Scientist: The target is a blue (type 1) copper domain-containing protein from Pseudomonadota, possibly just one domain of it. Its site is a patch of strands and loops, and the binder is an antibody Fv with heavy (HC) and light (LC) chains, each numbered sequentially.

Target: MSRQDSRKGRAPVLALLLALAPMASTAWAAEHEVQILKYTFTPGELTIKPGDTVTWLNVEKRVSHSVLFIATGEESERFFPGEQWSRTFDQAGRFDYRCGPHPEMKGAVIVAP

Starting design: VH: QVQLQESGPGLVKPSETLSLTCTVSGFSIRNYVWHWVRQAPGKGLEWLGVIVPKLGTKYNTPFTSRLTISVDTSKNQFSLKLSSVTAADTAVYYCARGKQGAFDHWGQGTLVTVSS VL: EIVLTQSPDFQSVTPKEKVTITCRASQSVDDLLHWYQQKPDQSPKLLIKHASTLVSGIPSRFSGSGSGTDFTLTINSLEAEDAATYYCQQIDGLIATFGQGTKLEIK

The predicted pose of the binder on its target:
């Protein structure tokens, strides 16, 4: 008794092509650090790509700080020595900020296409 | 909900190394500051040291030669090793989260007895 | 090293009394002074942060005051459940110290 050649079901070629489509956007999101010491953001200006995350790290001895975005008025909570605050930037543009309690402390995040 | 849980051997022989692990749930360990504190029976709280995942450690002065605090961000854990222990190191050991300079979450504590 | 000295070491108190505990720092700690309650066989519990900020969920009979070197924890109208040991704690450059503790007992 011979066995039949089995041509079982057709897999939709479109389903296989759709399964491959998500591979096109595999760029790594990077993390960047801004340190805060002696009432200064370092670097003062930081250029990143869309999808990157910026972490502000407080390296002061006693003083707490915040990040206040000037255009929107959005402000982080206060973070104390050894603490950090992070934000992911999805859109290109210039994001000027300051410390809330210390208005002379200024910085910017530039999100380049 | 934030929870901290100490784990490790409850009995350690003199001259050996005391080793404890704090498992953190509810937060990423990367985002905060982490402390070890101990309390000998009938005594007050004694701060041992701190780890900031991105900055490193600081230790209470009497412990600088014997104490190592480390962090494993992939397991969301931080650990304590205290070498060359004696009976004076018998205590309840607590891990704690540092936030805004205070310790706002504590583990339940684990008793470690140093005995032959 | 910043040393914190509490007073008194021990106090026997009657319910509904006002209780005052002090903490003196050997040098200024600004307002970075925190208070904890520890009941027997329990972990410490944060009551007050930054000298005077009451932590969410802590009864309003607890209050804190002071800055620099002299700090006070006050319990207005003490309750029996407040029998515990109380600690102050400071932090400076990520180095922390505790006061020696104040034990309150209820008569």
């Amino acid at each position: 008794m011979s066995r039949q050649d089995s041509r079982k079901g057709r897999a939709p070629v479109l389903a296989l092509l759709l399964a491959l489509a998500p591979m096109a956007s595999t760029a790594w999101a990077a993390e960047h650090e801004v340190q805060i010491l002696k009432y200064t953001f370092t670097p003062g200006e930081l250029t990143i790509k869309p999808g990157d995350t910026v972490t502000w790290l407080n390296v002061e001895k006693r003083v707490s700080h915040s990040v206040l975005f000037i255009a929107t008025g959005e402000e982080s909570e206060r973070f104390f020595p050894g603490e950090q605050w992070s934000r992911t930037f999805d859109q290109a543009g210039r994001f000027d900020y300051r410390c809330g309690p210390h208005p002379e402390m200024k910085g910017a995040v530039i999100v380049a296409p | 909900q934030v929870q901290l849980q100490e784990s490790g051997p409850g009995l350690v022989k003199p001259s050996e190394t005391l080793s404890l692990t704090c498992t953190v749930s509810g937060f990423s360990i990367r985002n905060y500051v982490w402390h070890w504190v101990r309390q000998a029976p009938g005594k007050g709280l004694e701060w041992l040291g701190v780890i900031v995942p991105k900055l490193g450690t600081k230790y209470n002065t009497p412990f600088t030669s014997r104490l190592t605090i480390s962090v494993d961000t992939s397991k969301n854990q931080f650990s304590l090793k205290l070498s060359s222990v004696t009976a004076a190191d018998t205590a309840v050991y607590y891990c704690a989260r540092g936030k805004q300079g205070a310790f706002d979450h504590w583990g339940q504590g684990t008793l470690v007895t140093v005995s032959s | 090293e910043i040393v914190l000295t509490q007073s008194p070491d021990f106090q026997s108190v009657t319910p509904k009394e006002k209780v005052t505990i002090t903490c003196r720092a050997s040098q200024s700690v600004d307002d970075l002074l925190h208070w904890y309650q520890q009941k027997p066989d329990q972990s410490p519990k944060l009551l007050i942060k930054h000298a005077s900020t009451l932590v969410s969920g802590i009864p309003s009979r607890f209050s804190g005051s002071g800055s620099g070197t002299d700090f006070t924890l006050t319990i207005n109208s003490l309750e029996a459940e407040d029998a515990a040991t109380y600690y102050c704690q400071q932090i400076d450059g990520l180095i922390a110290t505790f006061g020696q503790g104040t034990k309150l007992e209820i008569k």

Colleague: All structures and binding effects here are computed, not measured. At the start, the HC faces target Glu31, Leu57, Glu77 and much of Phe80 through Gln84, while the LC mainly meets target Lys61, Arg62 and Phe80. Each round mutates the best design so far, the baseline, and is compared with it.

Scientist: What comes of LC His50 to Phe, Asp92 to Gly and Gly93 to Ala? His50 rests on target Phe80, Asp92 forms salt bridges with target Lys61 and Arg62, and Gly93 shares a backbone hydrogen bond with Lys61.

Colleague: The modelled interaction gets much weaker. Phe50 and Ala93 preserve their predecessors' contacts, but Gly92 loses both bridges, and LC Ser28 and Leu32 let go of Arg62. Removing an acid beside two basic residues is a plausible cause, though not isolated.

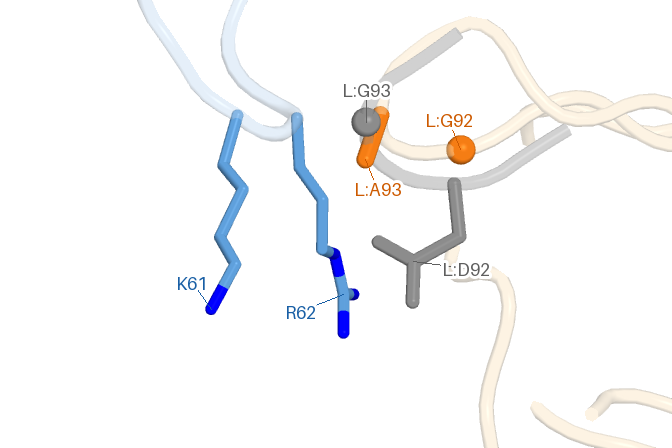
LC Gly93 to Ala and Asp92 to Gly near target Lys61 and Arg62, with old side chains gray, new ones orange and target residues blue. Only one of the repeated predictions is pictured each time, with dashes for its possible hydrogen bonds; the text follows the consensus of the predictions, so the two can differ.

Scientist: And HC Val52 to Asn, where the valine lies against target Gly82?

Colleague: The calculation strongly disfavors it. Asn52 hydrogen-bonds to the Gly82 backbone and target Gln84, but HC Val33 comes off Gly82 and HC Leu55 off target Leu57. The polar bonds apparently cannot repay the lost nonpolar packing.

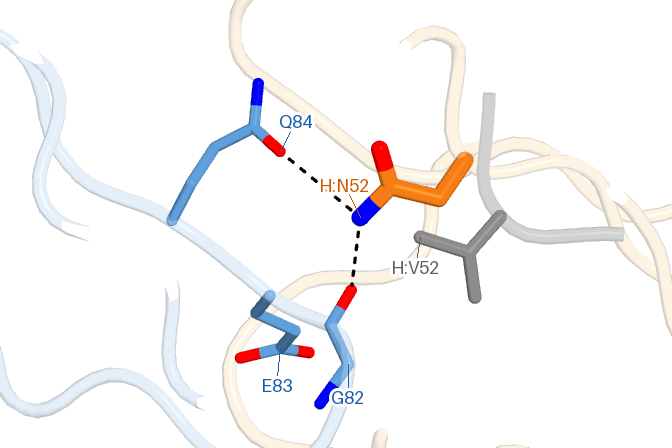
HC Val52 to Asn beside target Gly82, Glu83 and Gln84.

Scientist: What about LC Gly93 to Asp, at that backbone bond to target Lys61?

Colleague: It is predicted to boost binding and becomes the baseline. Asp93 keeps the bond and also leans on Lys61, although LC Asp92 loses its bridge to that lysine. Added contact and negative charge near a basic loop may both help.

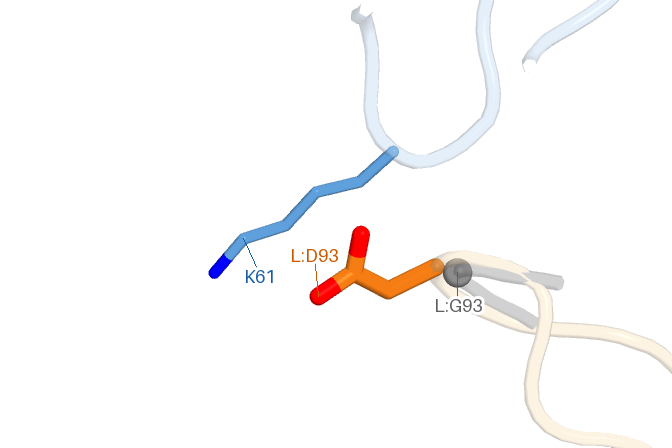
LC Gly93 to Asp beside target Lys61.

Scientist: Take HC Arg30 to Trp, Val52 to Ala and Leu55 to Asp. On the target, Arg30 pairs with Glu31, Val52 meets Gly82, and Leu55 covers Leu57 and Val59.

Colleague: The predicted effect is negative. Ala52 still reaches Gly82, but Trp30 forfeits the salt bridge and Asp55 only skims the surface. A carboxylate probably suits that hydrophobic patch poorly, though the blame may be shared.

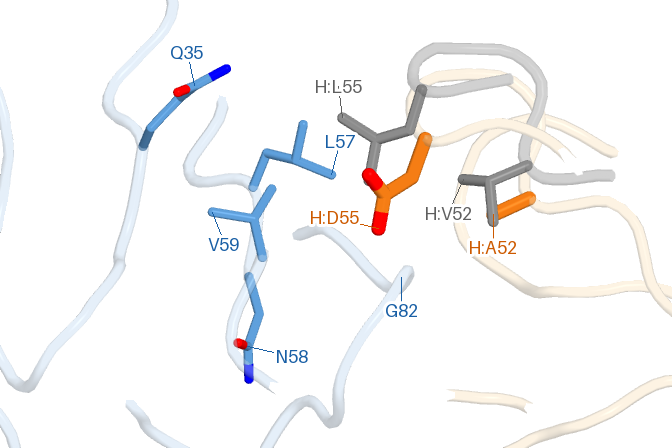
HC Leu55 to Asp and Val52 to Ala near target Leu57, Val59 and Gly82.

Scientist: LC Val29 only grazes target Arg62. How does Val29 to Gly fare?

Colleague: It is predicted to diminish binding. Gly29 has no lasting target contact, and LC Ser28 and Leu32 lose theirs with Arg62. The valine may support the loop's shape, positioning its neighbors in a way flexible glycine cannot.

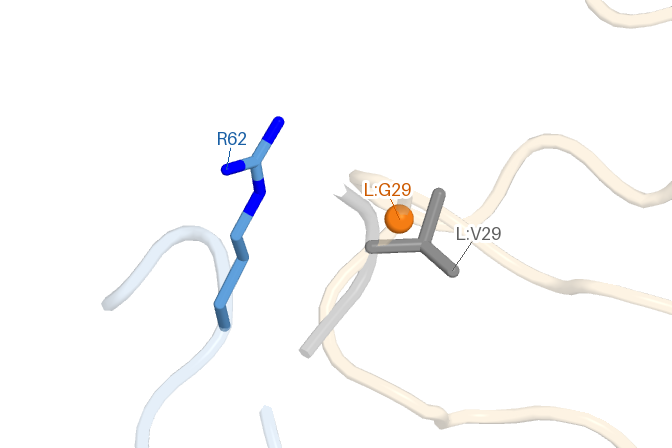
LC Val29 to Gly near target Arg62.

Scientist: Suppose LC Val29 to Trp comes with HC Leu55 to Phe and HC Gln100 to His. Val29 brushes target Arg62, Leu55 contacts target Leu57 and Val59, and Gln100 lies on target Phe80 with a backbone hydrogen bond to target Glu83.

Colleague: That is predicted to be very damaging. Both HC positions keep their contacts, His100 bonds to the target Arg78 backbone, and Trp29 presses against Arg62. However, Arg62 loses its links to LC Ser28 and Asp30, so tryptophan's bulk may disturb that loop.

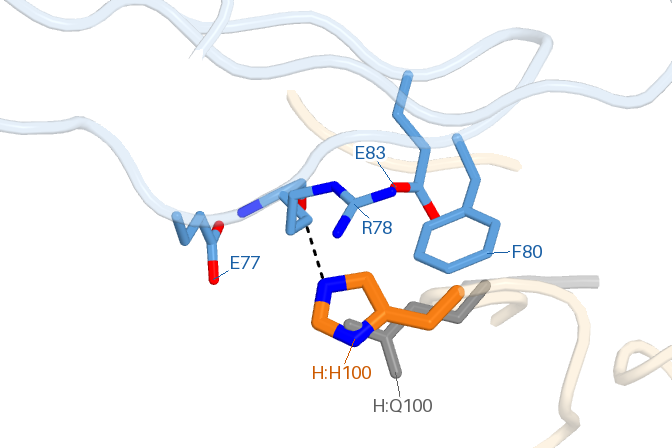
HC Gln100 to His among target Glu77, Arg78, Phe80 and Glu83.

Scientist: What of LC Asp30 to Trp, His50 to Met and Asp92 to Ile? Both aspartates pair with target Arg62, and His50 touches target Phe80.

Colleague: The modelled interaction gets weaker. Met50 stays on Phe80, while Trp30 and Ile92 offer Arg62 packing in place of salt bridges, and LC Ser28 loses its bond there. The arginine seems to prefer some polar company.

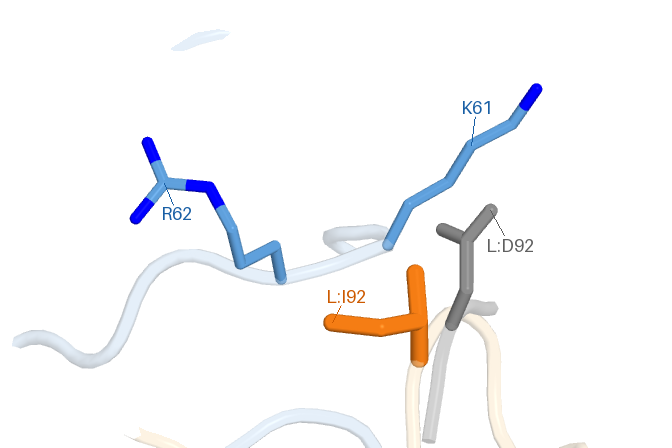
LC Asp92 to Ile beside target Lys61 and Arg62.

Scientist: And LC Leu32 to Ile, His50 to Tyr and Asp93 to Tyr? Leu32 touches target Arg62 and Phe80, His50 shares Phe80, and Asp93 holds target Lys61.

Colleague: The predicted effect is strongly negative. The Phe80 contacts survive, but Ile32 no longer reaches Arg62, and Tyr93 sits against Lys61 without the backbone bond. A poorer fit to the basic loop may be responsible, with no single mutation implicated.

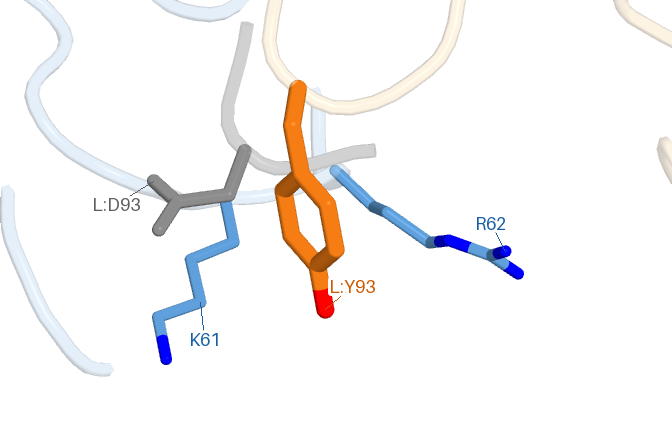
LC Asp93 to Tyr beside target Lys61 and Arg62.

Scientist: HC Gly98 has marginal contact with target Glu83. What does Gly98 to Ser do?

Colleague: It is favored by the calculation and joins the baseline. Ser98 itself still hardly meets Glu83. Elsewhere, HC Asn31 and Lys54 gain contacts with target Gln84, while HC Leu55 leaves target Val59 and LC Asp30 and Leu32 release target Arg62. These mixed changes don't clearly explain the gain.

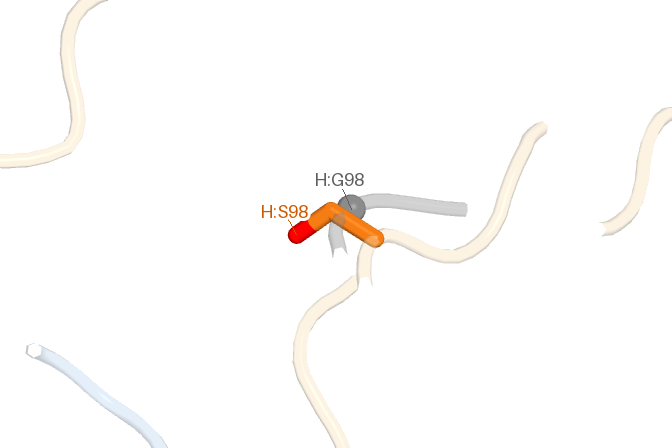
Close-up of HC Gly98 to Ser.

Scientist: Consider HC Arg30 to Asn, HC Gln100 to Trp and LC Asp92 to Ser. Arg30 bridges to target Glu31 and Asp92 to target Arg62. Gln100 now bonds to the target Arg78 backbone, besides meeting Phe80 and Glu83.

Colleague: Together they are predicted to diminish binding. Both bridges and the Arg78 bond disappear, though Trp100 keeps the other contacts. LC Asp30 regains its bridge to Arg62, apparently too little to offset those polar losses.

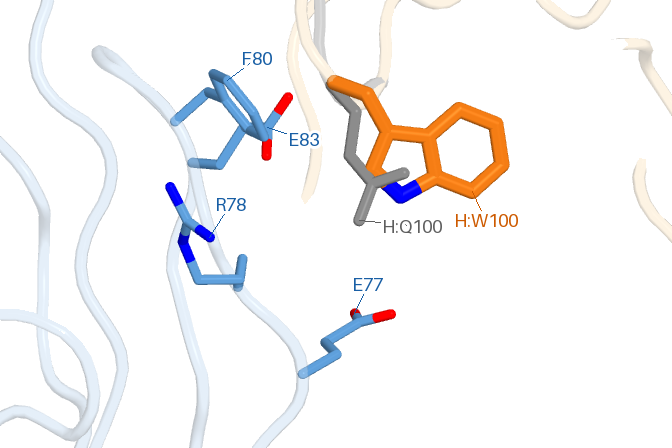
HC Gln100 to Trp among target Glu77, Arg78, Phe80 and Glu83.

Scientist: How about HC Ser28 to Leu, at a position with no consistent target contact?

Colleague: It is predicted to be tolerated, with no real gain, so the baseline stays. Leucine doesn't engage the target either, which likely explains the indifference.

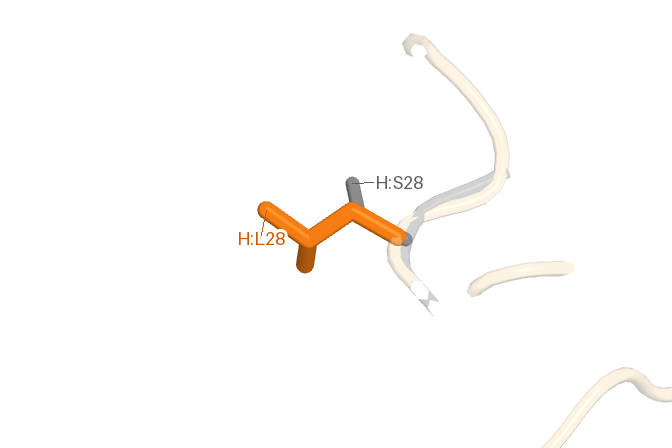
Close-up of HC Ser28 to Leu.

Scientist: What follows from HC Lys58 to Val, HC Ser98 to Gln and LC Asp92 to His? Lys58 has no stable target partner, Ser98 skims target Glu83, and Asp92 pairs with target Arg62.

Colleague: The modelled interaction is about unchanged, and the baseline stands. Val58 remains unengaged, Gln98 hydrogen-bonds to Glu83 and the target Pro81 backbone, and His92 lies against Arg62. The new bonds may balance losing the salt bridge and HC Gln100's bond to target Arg78.

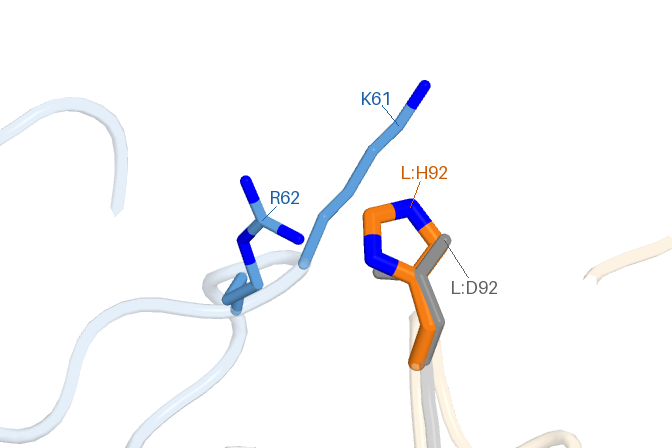
LC Asp92 to His beside target Lys61 and Arg62.

Scientist: And HC Ile29 to Val with LC Leu32 to Glu and LC Asp93 to Ala? Ile29 makes no regular target contact, Leu32 rests on target Phe80, and Asp93 has its packing and backbone bond with target Lys61.

Colleague: This round is predicted to be advantageous, and all three carry forward. The binder shifts position. Glu32 stays on Phe80, and Ala93 loses the backbone bond but touches both Lys61 and Arg62. HC Lys54 and Leu55 pick up target Leu57 and Val59 respectively, while LC Ser28 and His50 lose their contacts. The new seating may improve overall packing, but no one mutation earns the credit.

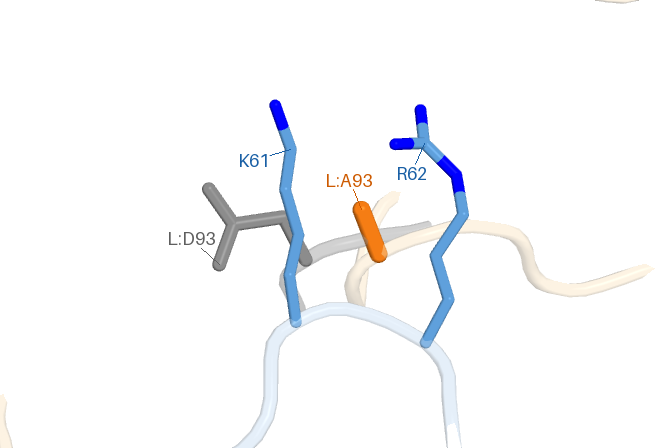
LC Asp93 to Ala beside target Lys61 and Arg62.

Scientist: Take HC Ser98 to Tyr, HC Gln100 to Ile and LC Ala93 to Gly. On the target, Ser98 brushes Glu83, Gln100 engages Arg78, Phe80 and Glu83, and Ala93 meets Lys61 and Arg62.

Colleague: The calculation heavily disfavors them. The binder moves again, with Tyr98 against Glu83 and bonded to the target Pro81 backbone. Ile100's side chain cannot hydrogen-bond to Arg78, and Gly93 recovers the Lys61 backbone bond but gives up its packing. Those losses, or crowding by tyrosine, could be responsible.

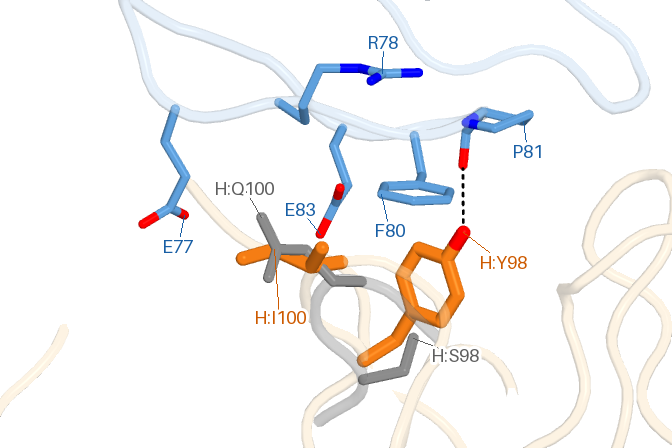
HC Gln100 to Ile and Ser98 to Tyr near target Arg78, Phe80, Pro81 and Glu83.

Scientist: What does HC Leu55 to Phe do alone, given that leucine spans target Leu57 and Val59?

Colleague: The modelled interaction gets weaker. Phe55 keeps only Val59, and HC Lys54 also comes off Leu57. The ring's shape probably fits this patch less well.

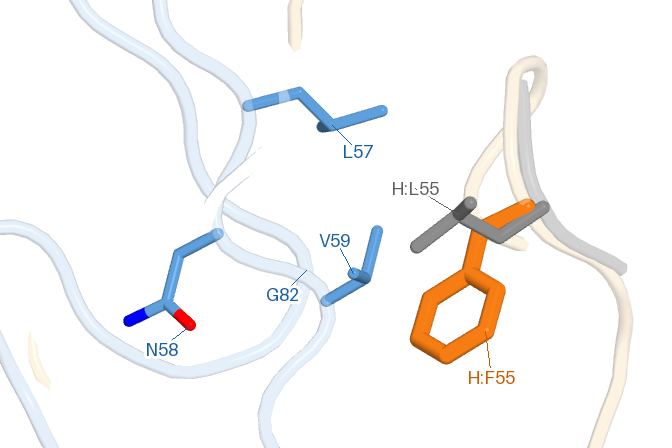
HC Leu55 to Phe near target Leu57, Asn58, Val59 and Gly82.

Scientist: And HC Leu55 to Ile, starting from those same contacts?

Colleague: The predicted effect is about neutral, so leucine stays. Ile55 reaches both target Leu57 and Val59, suggesting that a similarly sized aliphatic side chain serves equally well.

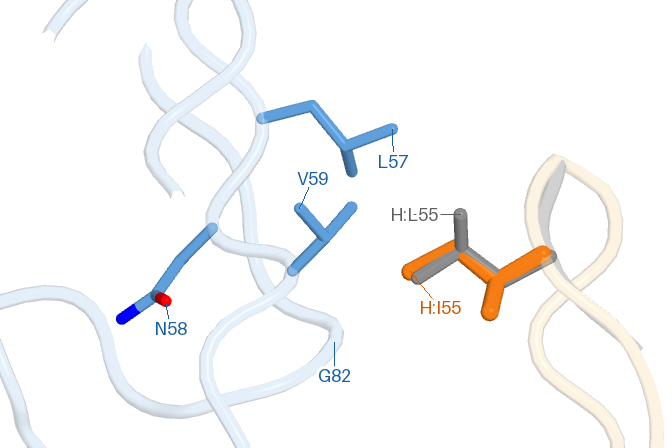
HC Leu55 to Ile near target Leu57, Asn58, Val59 and Gly82.

Scientist: Which design is best overall?

Colleague: The one carrying HC Ile29 to Val and Gly98 to Ser, plus LC Leu32 to Glu and Gly93 to Ala, reached by way of Asp. Its modelled interaction is far stronger than the starting design's, and its interface is predicted with confidence.

Final design: VH: QVQLQESGPGLVKPSETLSLTCTVSGFSVRNYVWHWVRQAPGKGLEWLGVIVPKLGTKYNTPFTSRLTISVDTSKNQFSLKLSSVTAADTAVYYCARSKQGAFDHWGQGTLVTVSS VL: EIVLTQSPDFQSVTPKEKVTITCRASQSVDDELHWYQQKPDQSPKLLIKHASTLVSGIPSRFSGSGSGTDFTLTINSLEAEDAATYYCQQIDALIATFGQGTKLEIK

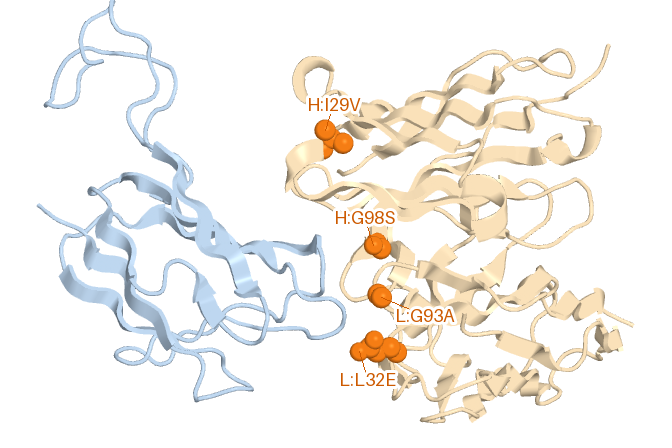
The whole final complex, with the target pale blue, the binder pale orange and side chains that differ from the start as orange spheres.

Scientist: So what does this target want from a binder?

Colleague: The predictions favor aliphatic packing combined with matched charges. HC Val33 and Val52 cover target Gly82, and Leu or Ile at HC position 55 covers target Leu57 and Val59. HC Arg30, HC Lys99 and LC Asp92 pair with target Glu31, Glu77 and Arg62 respectively. HC Asn31 and Lys54 hydrogen-bond to target Gln84, while HC Gln100 links target Arg78, Phe80 and Glu83. Small, polar serine is favored at HC position 98. LC Glu32 on target Phe80 and LC Ala93 on the basic loop are favored as part of a combination.

The calculations argue against Asn at HC position 52, Phe at HC position 55 and Gly at LC position 29. Less certainly, because those mutations come in groups, they discourage replacing HC Arg30 or Gln100, or putting Gly, Ile or Ser at LC position 92. An extra hydrogen bond is no assurance of stronger predicted binding when existing packing is lost.